Substitutions in a nanobody against a RimJ/RimL family acetyltransferase

The target, a RimJ/RimL family protein N-acetyltransferase from Chitinibacteraceae: MIPSLATPRLTLNAFTPADGPRVEHLAGAFEIADTTLSIPHPYPAGAAVEWIAGHADAWAGQRQLCLAIRLRDSGELIGACGYPQLQMGHQAEIGFWIGAPYWGQGYATEAAQALVDHAFATLDLRRVHAWHLARNPASGRVQQKIGLQPEGMRRQHVVKWEKAENVVMYGLLREEWLALRASR

The starting binder, a 121-residue nanobody: QVQLQESGGGLVQAGGSLRLSCAASRSISNIRYDNWYRQPPGMQRELVATINFNGRIEYADSVKGRFTISRDRARNTVYLQMNSLKPEDTGVYYCNALVLNKEKGRYEDYWGQGTQVTVSS

A model of the two together, with the target as the first chain:
């Protein structure tokens, strides 16, 4: 069963097929595709439902976790988060996006913190890691707020829209997470 | 409401030993971590020792070889045996339980009130 996580303002739980049009609307915005690697632009009709259909198997196979970010008060879907890459017994990559109308309210930080806590407290992983395009400093602020430490920059590490892009890397070890809890 | 209560603190001379206990008022299900932290005078609270739901134990470097964490699930109690105590070990010691509330999908912390440990030179 795909896990359900809660935060003060958010529910993080499985997508349903009914979420498809909402995902296509939010993730189809240029601003979302521009700051991510894997979200297509324009977003193909029907692609969100196909993407959702794969989530249960990806989780059962210990490869990925994909969660909808929903406002607790309304149930409204505002983004996605999870582990784009999961190596059970070792580490998880943390990933997320928030629909542009909901930016600037700390939702990304809140969701990402819940994923980090789940990775260590439930999955007992050794580390979590994340990265972002160097030109997307807002993601870097989220990583720092949840306690991930810089691990460097990989120059021209990815190609996006025919342009080589630098990526900034972050990581957090289990013992560092435990230490950070002392001040939370 | 579950309450955690530390005991076993006090004044001890350097080189001595103390055993701290952290008793829960009732059984707590779904504990992910049982932890000991300490707050030295004028400093931030820091991790001392941890034991998780899989039985994995880890210690801060400053206490390795001198401190031992253990737990007695039947008594809802976590212990910290502190040997070869140094003045630097002086501080308020707090126990903490990190719990998964499965109904709410939420991680919850229970903290004790703390017990003073003072190591005289």
């Amino acid at each position: 069963m795909i896990p359900s996580l809660a935060t003060p303002r958010l529910t993080l739980n499985a997508f349903t097929p009914a979420d498809g049009p909402r995902v296509e609307h939010l993730a189809g915005a240029f601003e979302i595709a521009d700051t991510t690697l894997s979200i297509p632009h324009p977003y193909p009709a029907g692609a969100a439902v196909e993407w959702i259909a794969g989530h249960a198997d990806a989780w059962a196979g210990q490869r990925q976790l994909c969660l909808a970010i929903r406002l607790r008060d309304s149930g409204e879907l505002i983004g996605a988060c999870g582990y784009p890459q999961l190596q059970m017994g070792h580490q998880a990559e943390i990933g997320f996006w928030i629909g542009a109308p909901y930016w600037g309210q700390g939702y990304a930080t809140e969701a990402a913190q819940a994923l980090v806590d789940h990775a260590f407290a439930t999955l007992d992983l050794r580390r979590v890691h994340a990265w972002h395009l160097a030109r997307n400093p807002a993601s870097g602020r989220v990583q720092q707020k949840i306690g991930l430490q810089p691990e460097g920059m990989r120059r021209q590490h990815v190609v996006k829209w025919e342009k080589a892009e630098n990526v900034v890397m972050y990581g957090l070890l289990r013992e560092e997470w435990l230490a950070l809890r002392a001040s939370r | 409401q579950v309450q955690l209560q530390e005991s076993g603190g006090g004044l001890v001379q350097a080189g001595g030993s103390l055993r701290l206990s952290c008793a829960a008022s009732r059984s707590i299900s779904n504990i992910r971590y049982d932890n000991w932290y300490r707050q030295p005078p004028g400093m931030q609270r820091e991790l001392v020792a941890t034991i998780n739901f899989n039985g994995r134990i880890e210690y801060a470097d400053s206490v390795k070889g001198r401190f031992t964490i253990s737990r007695d699930r039947a008594r809802n109690t976590v212990y910290l045996q502190m040997n070869s105590l140094k003045p630097e070990d002086t501080g308020v010691y707090y126990c903490n339980a990190l719990v998964l509330n499965k109904e709410k999908g939420r991680y919850e912390d229970y903290w004790g009130q703390g017990t003073q440990v003072t190591v005289s030179s």

The site centred on two helical stretches of the target, around Asp117 to Thr122 and Arg174 to Ala182, flanked by loop residues such as Ala6 and Asp124. Numbering runs sequentially along each chain, with no antibody scheme. All structures and binding changes here were computed, and none was measured.

Trial 1 made p.Asn52Pro in the binder's CDR2, where the asparagine hydrogen-bonded to target Asp124. The predicted verdict was greatly reduced binding. The variant could not be placed reliably on the target. Proline cannot donate that bond and may also have distorted the loop.

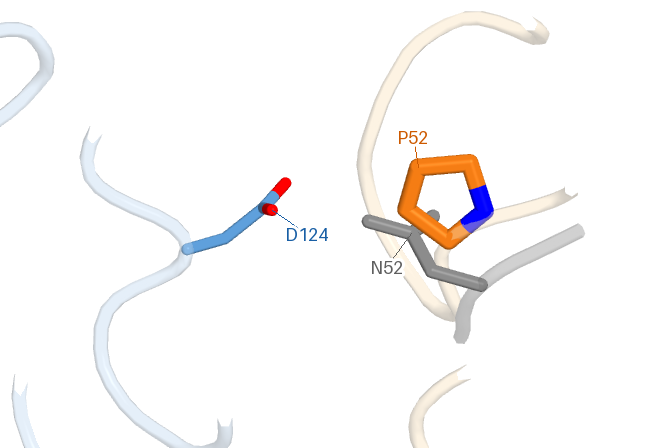
The p.Asn52Pro substitution beside Asp124, with the old side chain gray, the new one orange and target residues blue. Throughout, dashed lines are the polar contacts of just the one model drawn; the text follows the consensus of the predictions, so the two can differ.

Trial 2 paired p.Leu100Tyr and p.Tyr107Glu in CDR3. Leu100 only grazed target Thr122, whereas Tyr107 lay against Asp117, His118 and Ala121 and hydrogen-bonded to Thr122. Relative to the best design so far, the pair was predicted to bind far worse. The nanobody docked differently, with Tyr100 on target Arg184 and Glu107 on Lys145. Losing the ring at 107 was a plausible cause, though this trial could not separate the substitutions.

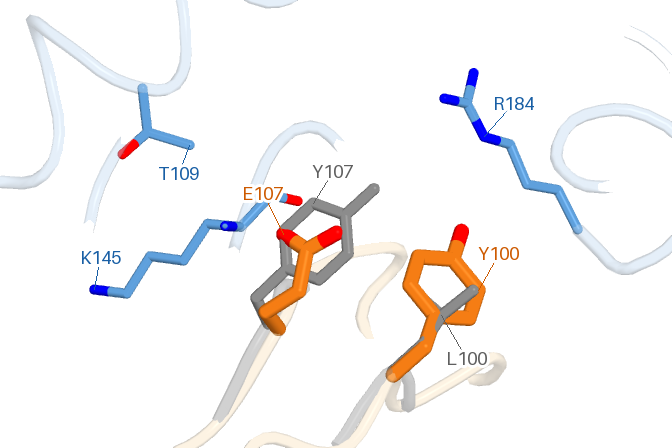
The p.Leu100Tyr and p.Tyr107Glu substitutions with target Thr109, Lys145 and Arg184, the old binder superposed on the new pose.

Trial 3 tested p.Asp109Ile, at a CDR3 residue that formed a salt bridge with target Arg181. With this substitution, modelled affinity fell. Ile109 ended up against target Trp103 in a different pose, suggesting that the charge pair had helped hold the nanobody in register.

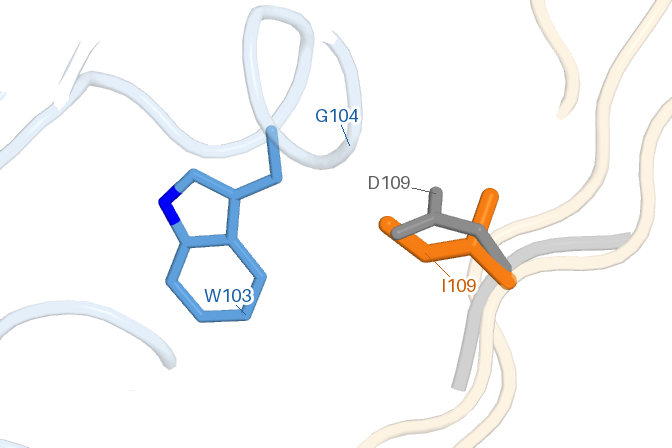
The p.Asp109Ile substitution with target Trp103 and Gly104, the old binder superposed on the new pose.

Trial 4 introduced p.Phe53Leu in CDR2, where the ring rested on target Asp124. Of the two designs, the best so far was the better predicted binder by a wide margin. Leu53 made no persistent contact, probably because it lacked the ring's reach and flat face.

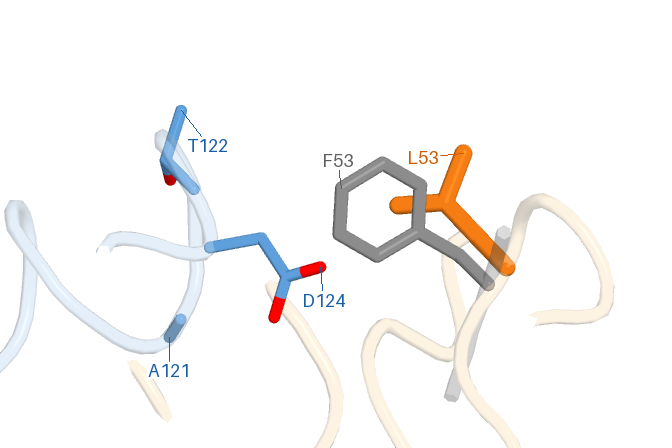
The p.Phe53Leu substitution near target Ala121, Thr122 and Asp124.

Trial 5 took p.Tyr107Glu alone, replacing the binder's ring on target Asp117, His118 and Ala121 and its bond to Thr122. Set against the best design so far, the variant was a much weaker binder in the prediction. No dependable pose emerged, so this substitution was damaging even without p.Leu100Tyr. Glutamate presumably gave up the packing while bringing negative charge toward Asp117.

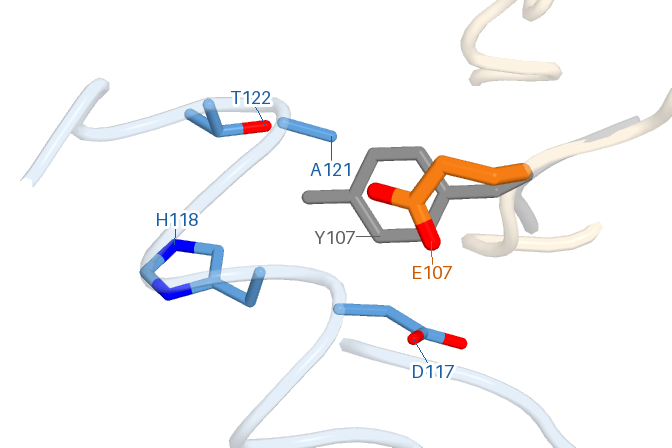
The p.Tyr107Glu variant laid onto the earlier pose, with target Asp117, His118, Ala121 and Thr122.

Trial 6 made p.Asn96Ile, at a CDR3 position with no regular target contact. The computed verdict was sharply reduced binding, with no reliable pose. The contacts did not explain this, although the asparagine may have supported the base of the loop.

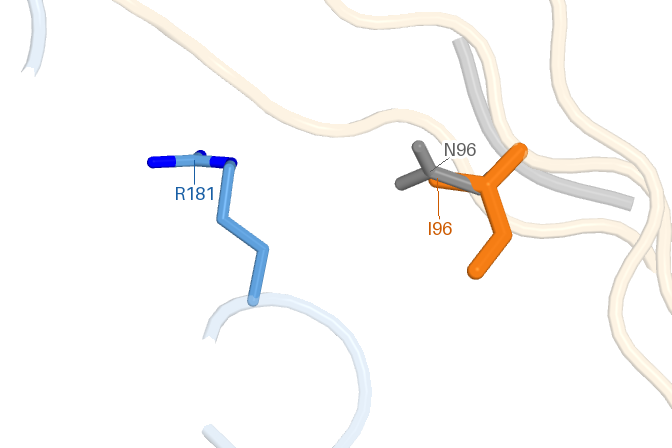
The p.Asn96Ile substitution with target Arg181.

Trial 7 tested p.Gly105Asn in CDR3, where the glycine made a backbone-to-backbone hydrogen bond with target Ala6. The variant was predicted to bind better than the best design so far, and replaced it. Asn105 kept that bond and added packing on target Ser4 and Leu5, while binder Arg32 lost its bond to the Thr122 backbone. The side chain apparently used surface that glycine could not reach.

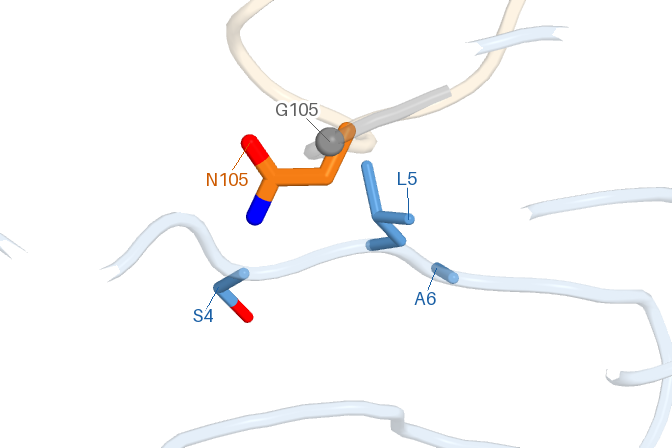
The p.Gly105Asn substitution with target Ser4, Leu5 and Ala6.

Trial 8 combined p.Leu98Ile and p.Tyr107Ala in CDR3. Leu98 sat on target Trp177 and Arg181, and Tyr107 on the helix around His118. With both substitutions, predicted affinity dropped. Ile98 kept the same partners, but Ala107 made only a backbone hydrogen bond to Arg181. Binder Arg32 and Tyr33 gained hydrogen bonds, while Asn54 lost its bond to target Asp124, Arg56 its packing on Arg174, and Asn105 its bond to Ala6. The missing ring was the likelier cause, though neither substitution was tested alone.

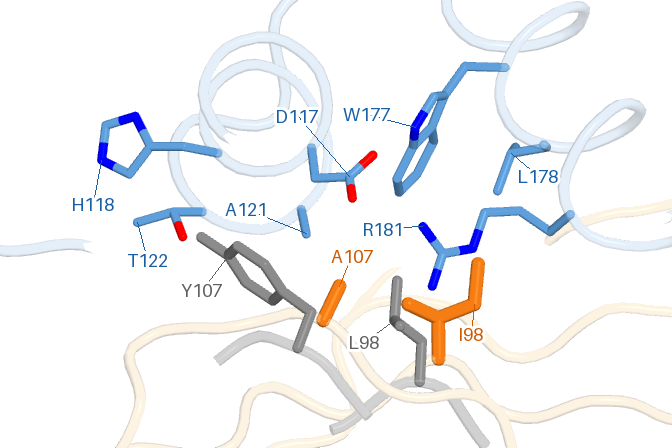
The p.Leu98Ile and p.Tyr107Ala substitutions with target Asp117, His118, Ala121, Thr122, Trp177, Leu178 and Arg181.

Trial 9 paired p.Arg32Leu in CDR1 with p.Arg106Gly in CDR3. Arg32 packed on target Ala121 and hydrogen-bonded to its backbone, while Arg106 lay on Ala6, near the like charge of Arg72. Of the variant and the best design so far, the latter was by far the better modelled binder. The pose shifted, Leu32 had no lasting contact, Gly106 merely brushed target Ser4, and binder Arg56 came off Arg174. The lost contacts seemingly outweighed any relief of repulsion, but either substitution could have been responsible.

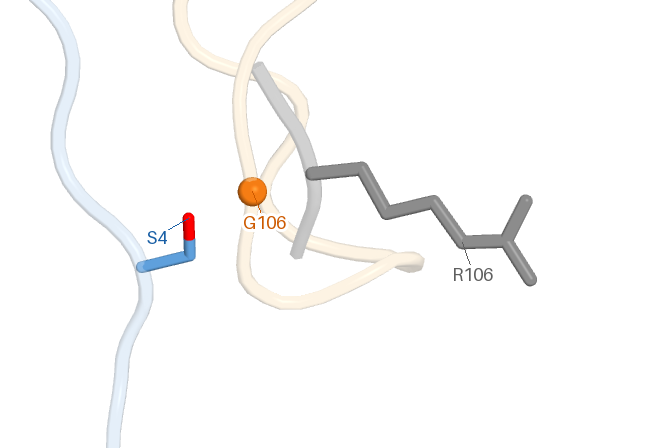
The p.Arg106Gly substitution with target Ser4, the old binder superposed on the new pose.

Trial 10 made p.Ile28Leu and p.Arg32Lys in CDR1. Ile28 had no consistent target contact, and Arg32 still packed on and bonded to target Ala121. Set against the best design so far, the variant was a stronger predicted binder, and both substitutions were carried forward. Leu28 stayed clear of the target, and Lys32 kept the packing without the hydrogen bond. That bond was apparently dispensable, but the contacts neither explained the gain nor showed which substitution produced it.

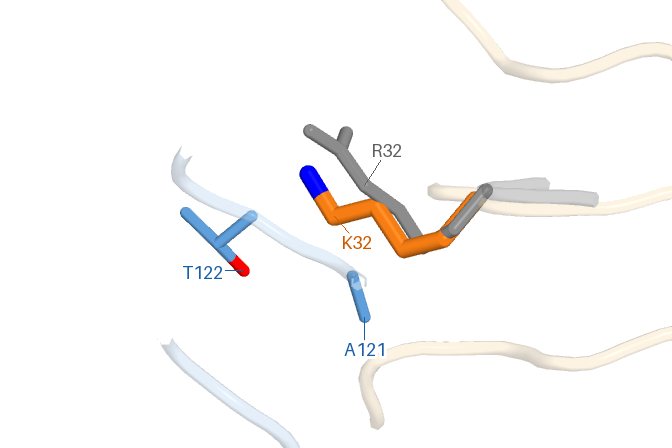
The p.Arg32Lys substitution with target Ala121 and Thr122.

Trial 11 tested p.Thr50Ala in CDR2, where the threonine touched target Leu178. The predicted verdict was improved binding, and the substitution was kept. Ala50 still met Leu178, binder Glu58 now packed there too, and framework Tyr37 gained contact with target Arg181. A smaller, nonpolar side chain probably let the helix settle closer.

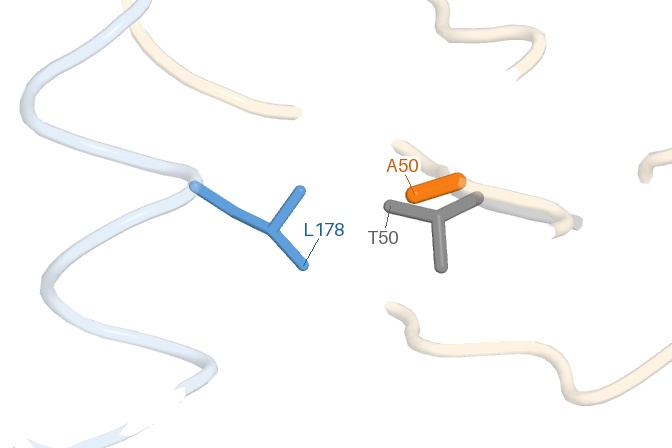
The p.Thr50Ala substitution with target Leu178.

Trial 12 introduced p.Lys32Trp, at the CDR1 lysine resting on target Ala121. The variant was expected to bind worse than the best design so far. Trp32 kept that packing and added a hydrogen bond to Thr122, but binder Phe53, which by then lay on Thr122, lost that contact. The bulky indole may have crowded out a more useful neighbour.

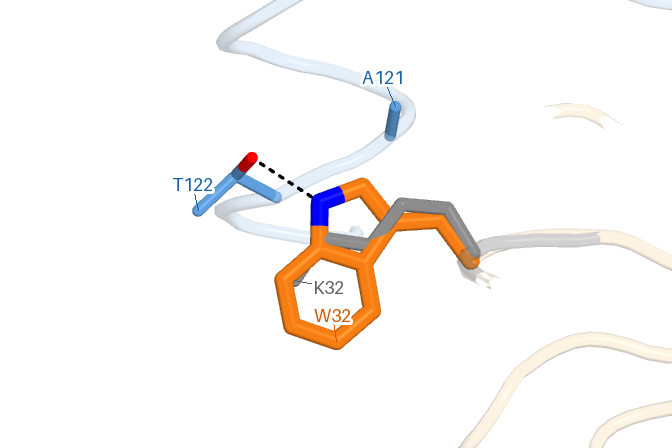
The p.Lys32Trp substitution with target Ala121 and Thr122.

Trial 13 made p.Tyr107Asp, at the binder tyrosine spanning target Asp117, His118, Ala121 and Thr122. With aspartate there, computed affinity fell steeply. The nanobody adopted another pose, with Asp107 against target Lys145. A short acid presumably could neither cover the original patch nor sit comfortably near Asp117.

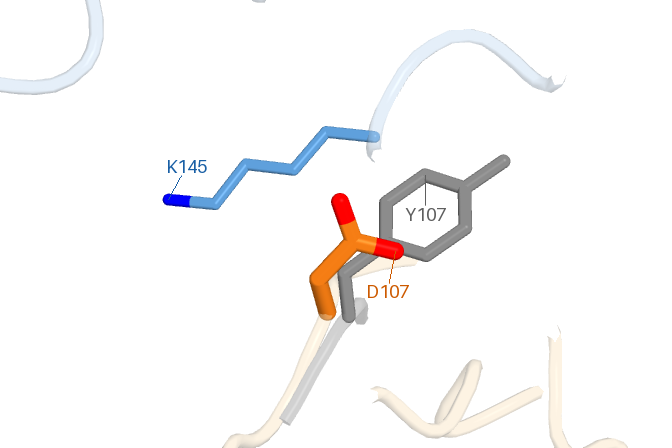
The p.Tyr107Asp substitution with target Lys145, the old binder superposed on the new pose.

Trial 14 tested p.Arg56Pro in CDR2. The arginine formed a salt bridge with target Asp124 and packed on Arg174 despite their shared charge. Between the two designs, the prediction strongly favored the best so far. Pro56 scarcely reached Asp124, and binder Asn52 traded its hydrogen bond there for simple packing. Binder Tyr33 gained contact with target Ala121, while Trp111 left Ala182. Losing the charge and constraining the backbone likely disrupted the polar network around Asp124.

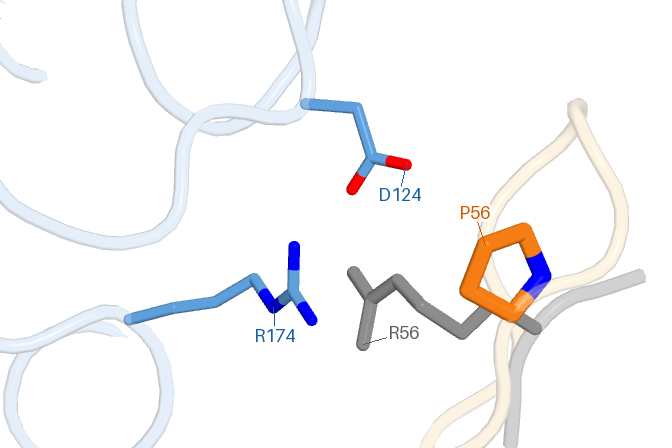
The p.Arg56Pro substitution with target Asp124 and Arg174.

Trial 15 returned to p.Tyr107Glu, now on the updated binder, where the tyrosine still covered target Asp117, His118 and Ala121 and bonded to Thr122. Set against the best design so far, the variant was a far weaker modelled binder. Again no reliable pose was found, suggesting that gains elsewhere could not replace the ring.

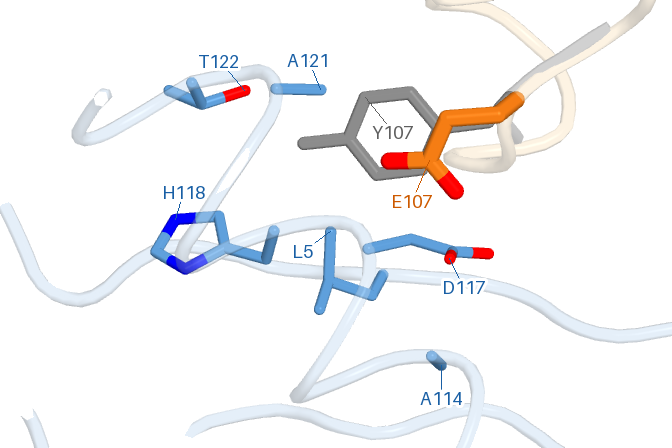
The p.Tyr107Glu variant laid onto the earlier pose, with target Leu5, Ala114, Asp117, His118, Ala121 and Thr122.

The overall best design came from trial 11 and carried p.Ile28Leu, p.Arg32Lys, p.Thr50Ala and p.Gly105Asn. It was predicted to bind far better than the start, with a confidently modelled interface.

Its sequence: QVQLQESGGGLVQAGGSLRLSCAASRSLSNIKYDNWYRQPPGMQRELVAAINFNGRIEYADSVKGRFTISRDRARNTVYLQMNSLKPEDTGVYYCNALVLNKEKNRYEDYWGQGTQVTVSS

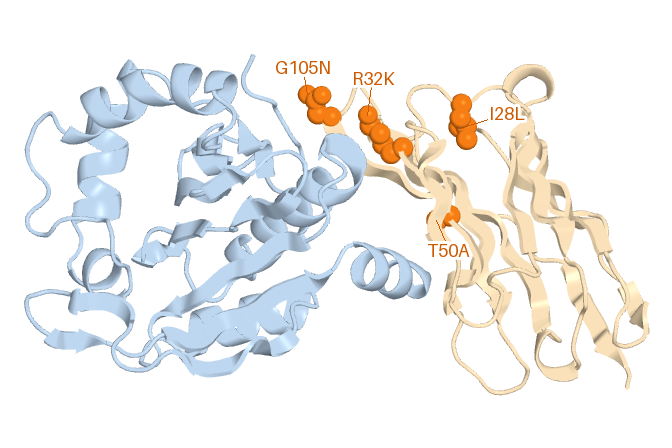
The final complex, with the target pale blue, the binder pale orange and the side chains that differ from the start as orange spheres.

The predictions favored a binder that gripped both target helices. On one, they favored Tyr107 across Asp117, His118 and Ala121, its hydroxyl within reach of Thr122, and aromatic Phe53 alongside. On the other, target Trp177, Leu178, Arg181 and Ala182 were covered by binder Tyr33, Leu98 and framework residues including Tyr37 and Leu47, with a small alanine preferred to threonine at 50. Complementary polar groups framed this packing: binder Asn52 and Arg56 for target Asp124, Asp109 for Arg181, and the untested Glu58 for Arg174. Asparagine at 105 extended the interface onto the target's N-terminal loop, and the favored CDR1 had Leu28 together with Lys32.

The predictions argued against acids at binder position 107, proline at 52 or 56, leucine at 53, tryptophan at 32, and isoleucine at 109 or even at 96, which made no regular contact with the target.